A helical minibinder for ribosome maturation factor RimM

A phenylalanine ends the chain of our target, the gammaproteobacterial ribosome maturation factor RimM, so a single residue offers both an aromatic ring and the terminal backbone oxygens. The site around it includes a tryptophan, other phenylalanines, hydrophobic residues on strands and several acidic loop residues. The binder is a helical protein of 63 residues. All structures and binding outcomes here are computed predictions, with no affinity measurements behind them.

Target sequence: MSTATLDLVNIGRITALYGVKGWLKIHSYTENADDVFAYNPWWLKTAHGVKQVEVDEARPHGKGFVAHIKGIDDREQAALFTSVDIAVERHLLPELDEGEYYWNQLEGLAVITTFGDSPQRLGRVIKLMETGANDVIVVGPDDQSIDQRERLIPYVPGQFVLAVDLTAGEMRVDWDPEF

Starting binder: RERWRRIYRAMAKEYLSAAEEIRREGDEDSRAEYRRAVEAALYFAKRSGDEELLEEAEEAYYQ

Computed backbone of the complex, before any changes:
């Protein structure tokens, strides 16, 4: 549809307001959080549509970052952008290191658990959630899954997430399906 | 079975600890992150078999 010409990759999220001068708290989805600020312009996926913005200032703050968007100078204007995804055009992104993935690459993957003797399909990745600790993969059922349960699986490569195969469209996990 | 209950207990504690840190260090602007951490904590606490941990998570969630 209309978005087919704009190949966007989510790289972070605006989580909260910061102060009264239009600043915003940012969570980066990238392993190196500073990478979110290497890319400009940002595309914000708001309730009213996708909006291109330019970040004119950003800095570390606590465990995250704060950023200022050019032209957004008060809290009321900035409030329109809280809880929205930050995206950039895919061609601006470098190749990730082995084992690193952007969140949009994980969405929609079939989730297969190898717990036990044979593989079982838990469903598909619906979304990821930022929590201040390990991110959480939300796995929802589909017409081929073993049941109709929604599961939260911590995104911990090597422990719970064993492999991601983007070519096959699969994520393998070590997760007891009874839990 | 008991291995998974221990795992869930550990995860619930980790997310509750994260929530407490956000509450202590954060301000009103960190409420969404706090609630997501508590939501994760509650999910794992419900499956841990630890009633005290579940009560702690529920208290945080419905606050």

The starting design cannot be placed on the target with confidence. Each trial is made from the current lead, initially this starting design, and compared with it. Mutations are always in the binder.

1. D29E, in a binder loop, leaves predicted binding about the same. Glutamate keeps the negative charge of aspartate and extends it by one methylene. Neither version settles into a reliable position on the target, so there are no contacts worth interpreting, and the starting design remains the current lead.

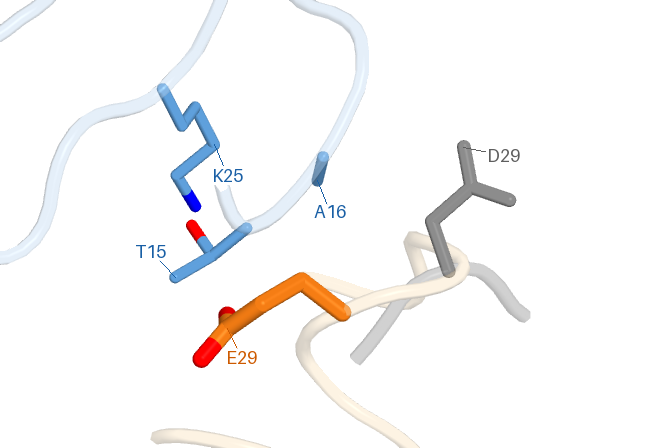
D29E near target T15, A16 and K25, with the old binder laid onto the new pose; in the close-ups the old side chain is gray, the new one orange and the target's residues blue. Only one of the repeated predictions is pictured each time, with dashes for its possible hydrogen bonds; some don't hold up in repeat predictions, and the text doesn't count them.

2. E21D, in helix 1, makes no appreciable difference to predicted binding. This is the reverse exchange, shortening an acidic side chain while preserving its charge. The placement of the binder is uncertain before and after, and the mutation is dropped.

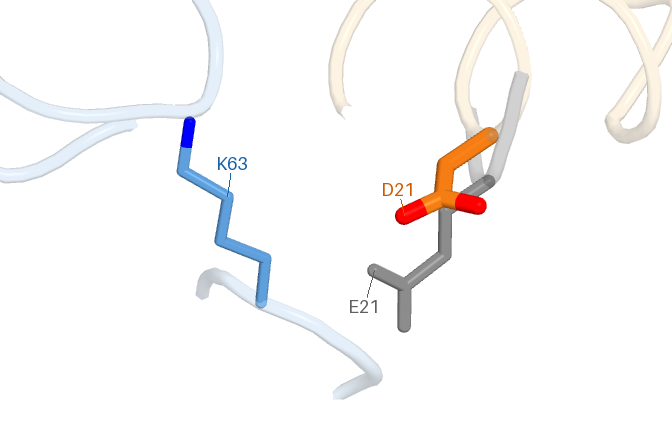
E21D shown with target K63.

3. With R47Y in helix 2, the binder is predicted to bind about as it did before. Trading a flexible cation for an aromatic ring is a substantial chemical change, but it still yields no trustworthy arrangement of the two chains. Binder R47 stays.

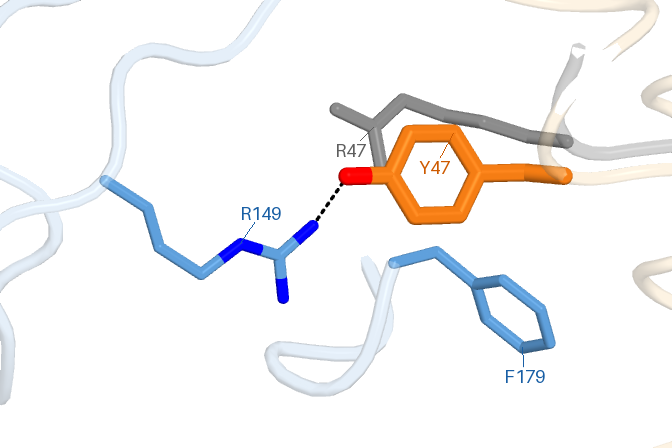
R47Y shown with target R149 and F179.

4. R1S at the N-terminus and E33K in helix 2 go in together, and the design is predicted to bind more tightly. There is now a pose we can interpret. Binder K33 lies against target E130 and T131 and forms a salt bridge with E130, while binder S1 only grazes target F179. The charge reversal is the more appealing explanation, since a glutamate in the same place would face another carboxylate. Neither mutation is tested alone, however, so the credit belongs to the pair. Both are carried into the new current lead.

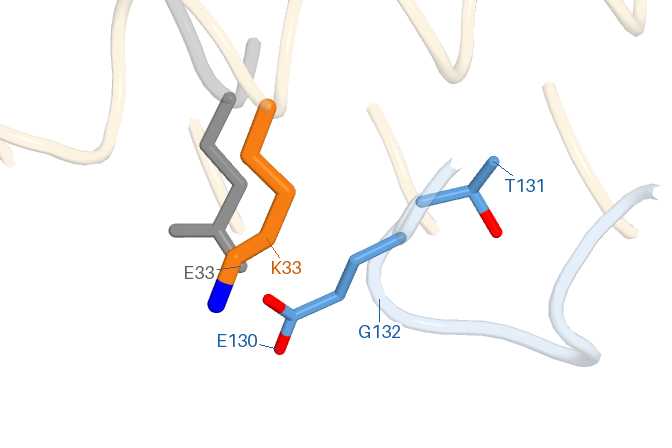
E33K shown with target E130, T131 and G132.

5. R36N, about a turn further along helix 2, is predicted to bind much more tightly. Both the arginine and the asparagine rest against target M129 and make a hydrogen bond to the backbone of target E130, so the contacts do not explain the gain. One possibility is that the short amide makes this bond with less crowding, and gives up less freedom of movement, than the long arginine. N36 joins the current lead.

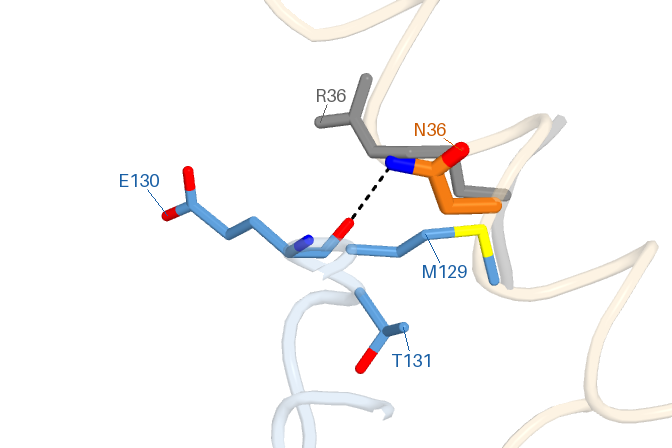
R36N shown with target M129, E130 and T131.

6. D29E is tried again on this lead, and predicted binding is essentially unchanged. This time we can see where the loop sits, and neither aspartate nor glutamate makes a lasting contact with the target. A little extra length presumably matters little away from the interface. Binder D29 is retained.

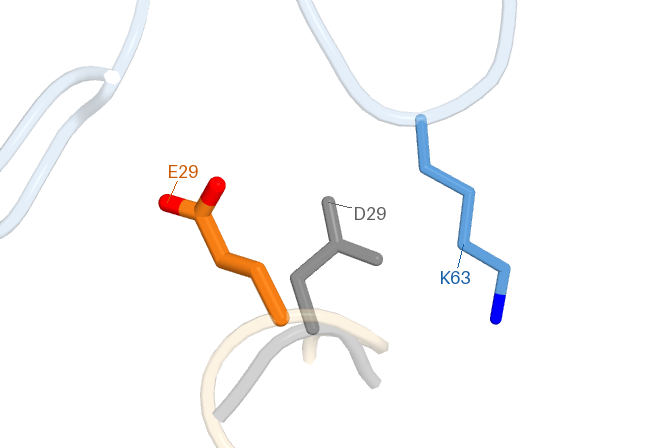
D29E shown with target K63.

7. N36M gives a design that is predicted to bind more weakly. Methionine keeps the contact with target M129 and also lies against E130, but the hydrogen bond to the E130 backbone disappears. Its side chain has no polar donor to offer. Taken with the arginine result, this suggests that position 36 suits a residue that is both compact and able to hydrogen bond: arginine makes the bond but is long, and methionine is long and cannot make it. The current lead keeps N36.

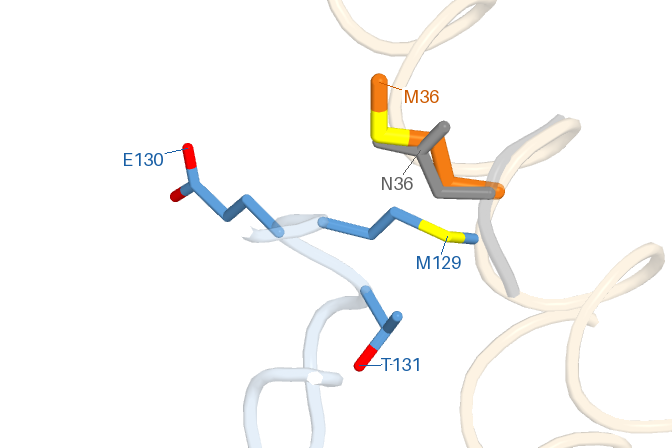
N36M shown with target M129, E130 and T131.

8. For F44M in helix 2, the prediction is binding of about the same strength. The phenylalanine sits against target L152, P154 and W175, whereas the methionine retains only P154. Elsewhere, binder M11 picks up a contact with target F160. Methionine is still hydrophobic, and a small rearrangement may make up for what the ring supplied. Fewer contacts at one position need not mean a poorer design, but nothing is gained here and F44 stays.

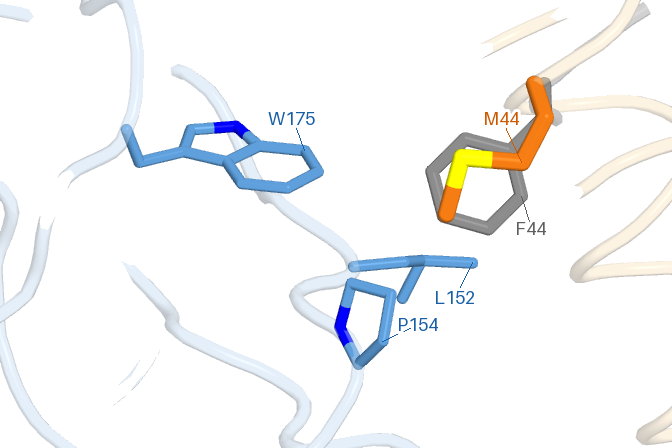
F44M shown with target L152, P154 and W175.

9. The combination of W4K in helix 1 and K33G in helix 2 is predicted to bind much more weakly. Binder W4 spreads its indole across target F115, F160, W175, D176 and F179; lysine still reaches F115, D176 and F179 but loses F160 and W175. At position 33, glycine gives up the salt bridge to target E130 and the contact with G132, and only brushes E130 and T131. Binder F44 also loses target L152. New contacts from binder M11 to target F160, and a hydrogen bond from binder E14 to target N134, evidently do not compensate. A slender charged chain is probably a poor substitute for an indole among aromatic rings, and glycine tends to destabilize helices, but we cannot divide the loss between them. Neither is kept.

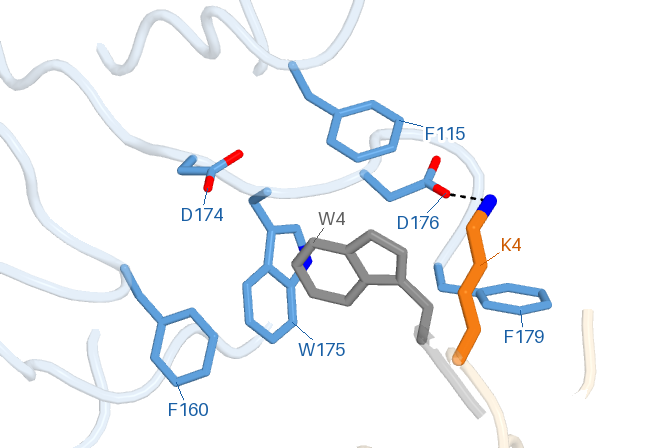
W4K shown with target F115, F160, D174, W175, D176 and F179.

10. D27E in the loop and R47Y in helix 2, made together, leave predicted binding where it was. Either acid at position 27 only skims target K63. Binder R47 lightly touches target F179, and the tyrosine adds an equally marginal approach to R149. Binder R5 gains a contact with target F179 and binder Y8 a hydrogen bond to target W175, without apparent benefit. Both mutated positions seem to lie at the rim of the interface, and the current lead is unchanged.

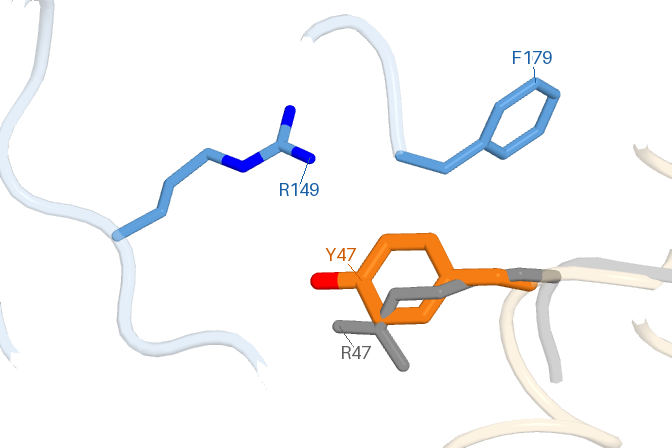
R47Y shown with target R149 and F179.

11. After A40G in helix 2, the design is predicted to bind much more weakly. The alanine has only light contact with target V136 and L152, and glycine keeps just the touch on L152. So small a change in contacts hardly accounts for the result. Losing the methyl group may leave a gap against the hydrophobic strand residues, and glycine may also loosen the helix that carries binder K33, N36 and F44. A40 is retained.

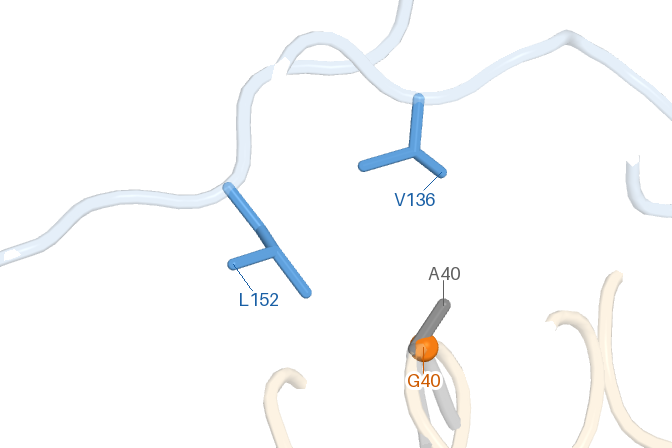
A40G shown with target V136 and L152.

12. D27A has no clear effect on predicted binding. The aspartate's glancing contact with target K63 goes, and alanine makes no persistent contact in its place. Since the charge can be removed at no evident cost, this nearby acid and base probably contribute little as a pair. The current lead keeps D27.

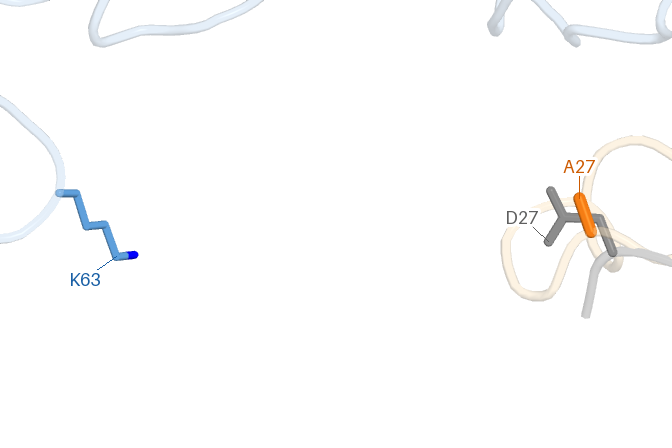
D27A shown with target K63.

13. With Y8F in helix 1, the binder is predicted to bind more tightly. Both rings lie against target W175 and F179, but removing the hydroxyl eliminates the tyrosine's hydrogen bond to the F179 backbone. Binder R5 comes into contact with F179, although it also does so in trial 10 with no benefit. Perhaps the hydroxyl costs more to strip of water than its bond repays, or the plain ring fits better among the target's aromatics. F8 is carried into the new current lead.

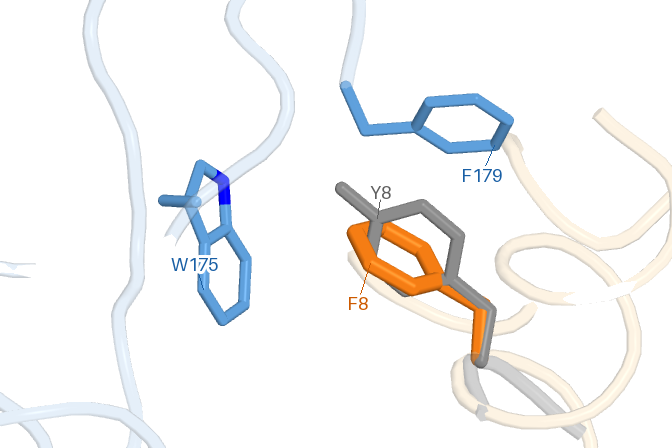
Y8F shown with target W175 and F179.

14. F8K and I22V, both in helix 1, together give a design predicted to bind more weakly. Lysine at position 8 keeps target F179 but loses W175. At position 22, isoleucine grazes target T131, and valine grazes T131 and G132. The changes spread further: binder R5 loses target F179, K33 loses G132, and Y43 loses its hydrogen bond to the F179 backbone. Removing the ring is a plausible cause, since both tyrosine and phenylalanine reach W175, but a contribution from the valine cannot be excluded. Both mutations are discarded.

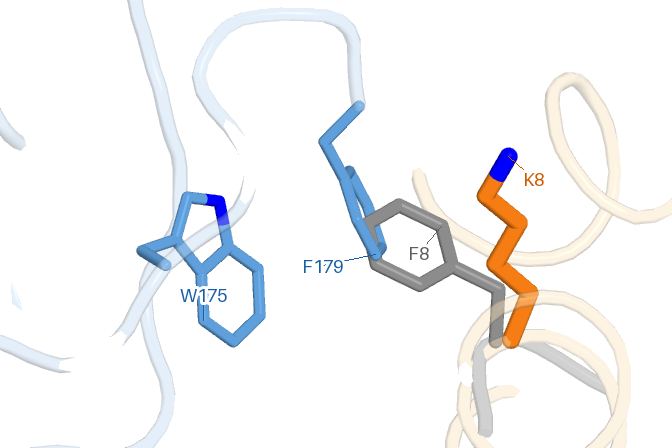
F8K shown with target W175 and F179.

15. Y43K, in helix 2, is predicted to bind much more weakly. The tyrosine lies along target R151 and L152 and makes a hydrogen bond to the backbone of F179, linking the strand to the end of the target chain. Lysine keeps L152 and finds a different hydrogen bond, to the backbone of target E150, but loses R151 and F179. Binder R5 also lets go of F179. The rigid ring and its hydroxyl seem to do a job that a flexible amine cannot, and a positive charge may be unwelcome beside R151. Y43 stays.

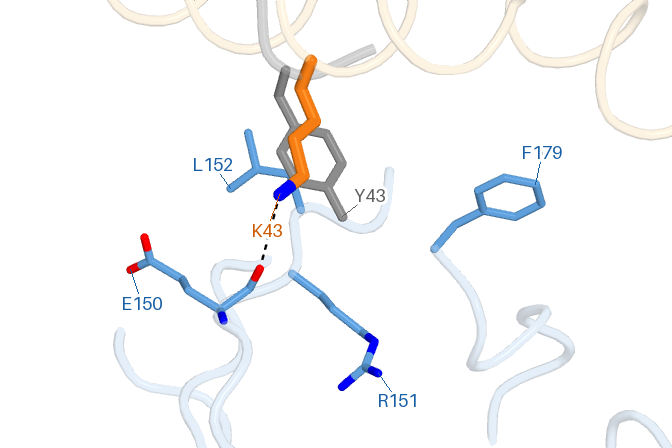
Y43K shown with target E150, R151, L152 and F179.

16. L53V, in helix 3, is predicted to bind neither more tightly nor more weakly to any clear degree. Neither side chain has a sustained contact with the target, and the binder appears to tolerate the smaller, branched residue. The mutation is not adopted.

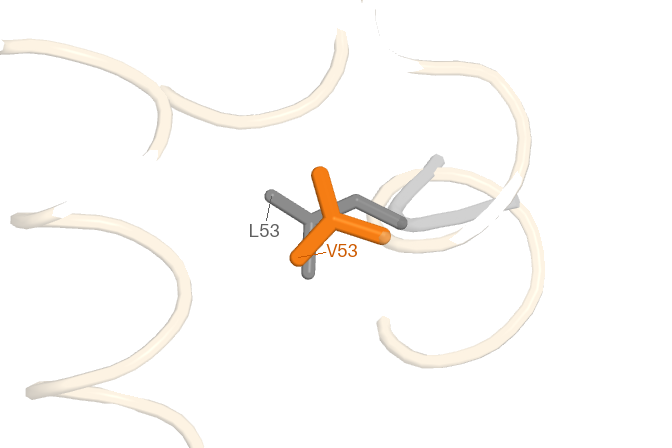
L53V, with no target residue close enough to be drawn.

The best design overall is the lead from trial 13, carrying R1S, Y8F, E33K and R36N. It is predicted to bind much more tightly than the starting design, and its interface is modelled with confidence.

Final binder: SERWRRIFRAMAKEYLSAAEEIRREGDEDSRAKYRNAVEAALYFAKRSGDEELLEEAEEAYYQ

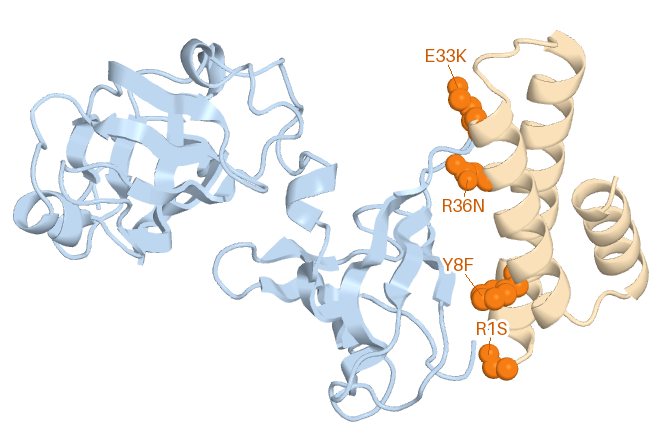
The final complex, with the target pale blue, the binder pale orange and the side chains that differ from the start as orange spheres.

Against this target, the predictions favor a binder that covers both the aromatic patch at the C-terminus and the loop beginning at E130. On helix 1, binder W4 and F8 present rings to target W175 and F179, with W4 also reaching F115 and F160; phenylalanine is preferred to tyrosine at position 8. Binder R5, I7, M11 and Y15 extend this face, with Y15 hydrogen bonding to the backbone of target N134, though no trial tests alternatives there.

On helix 2, the predictions favor a compact hydrogen-bonding residue, asparagine, at 36, alanine over glycine at 40, and tyrosine at 43 to span target R151, L152 and F179. Position 44 accepts either phenylalanine or methionine against target P154. A lysine at 33 complements target E130, although that evidence comes only from paired mutations.

The things to avoid are arginine or methionine at 36, glycine at 40 and lysine at 43. Lysine in place of the rings at 4 and 8, and glycine at 33, are also suspect, though none is tested alone. The substitutions tried at 27, 29, 47 and 53, at the rim or away from the target, make little difference to predicted binding.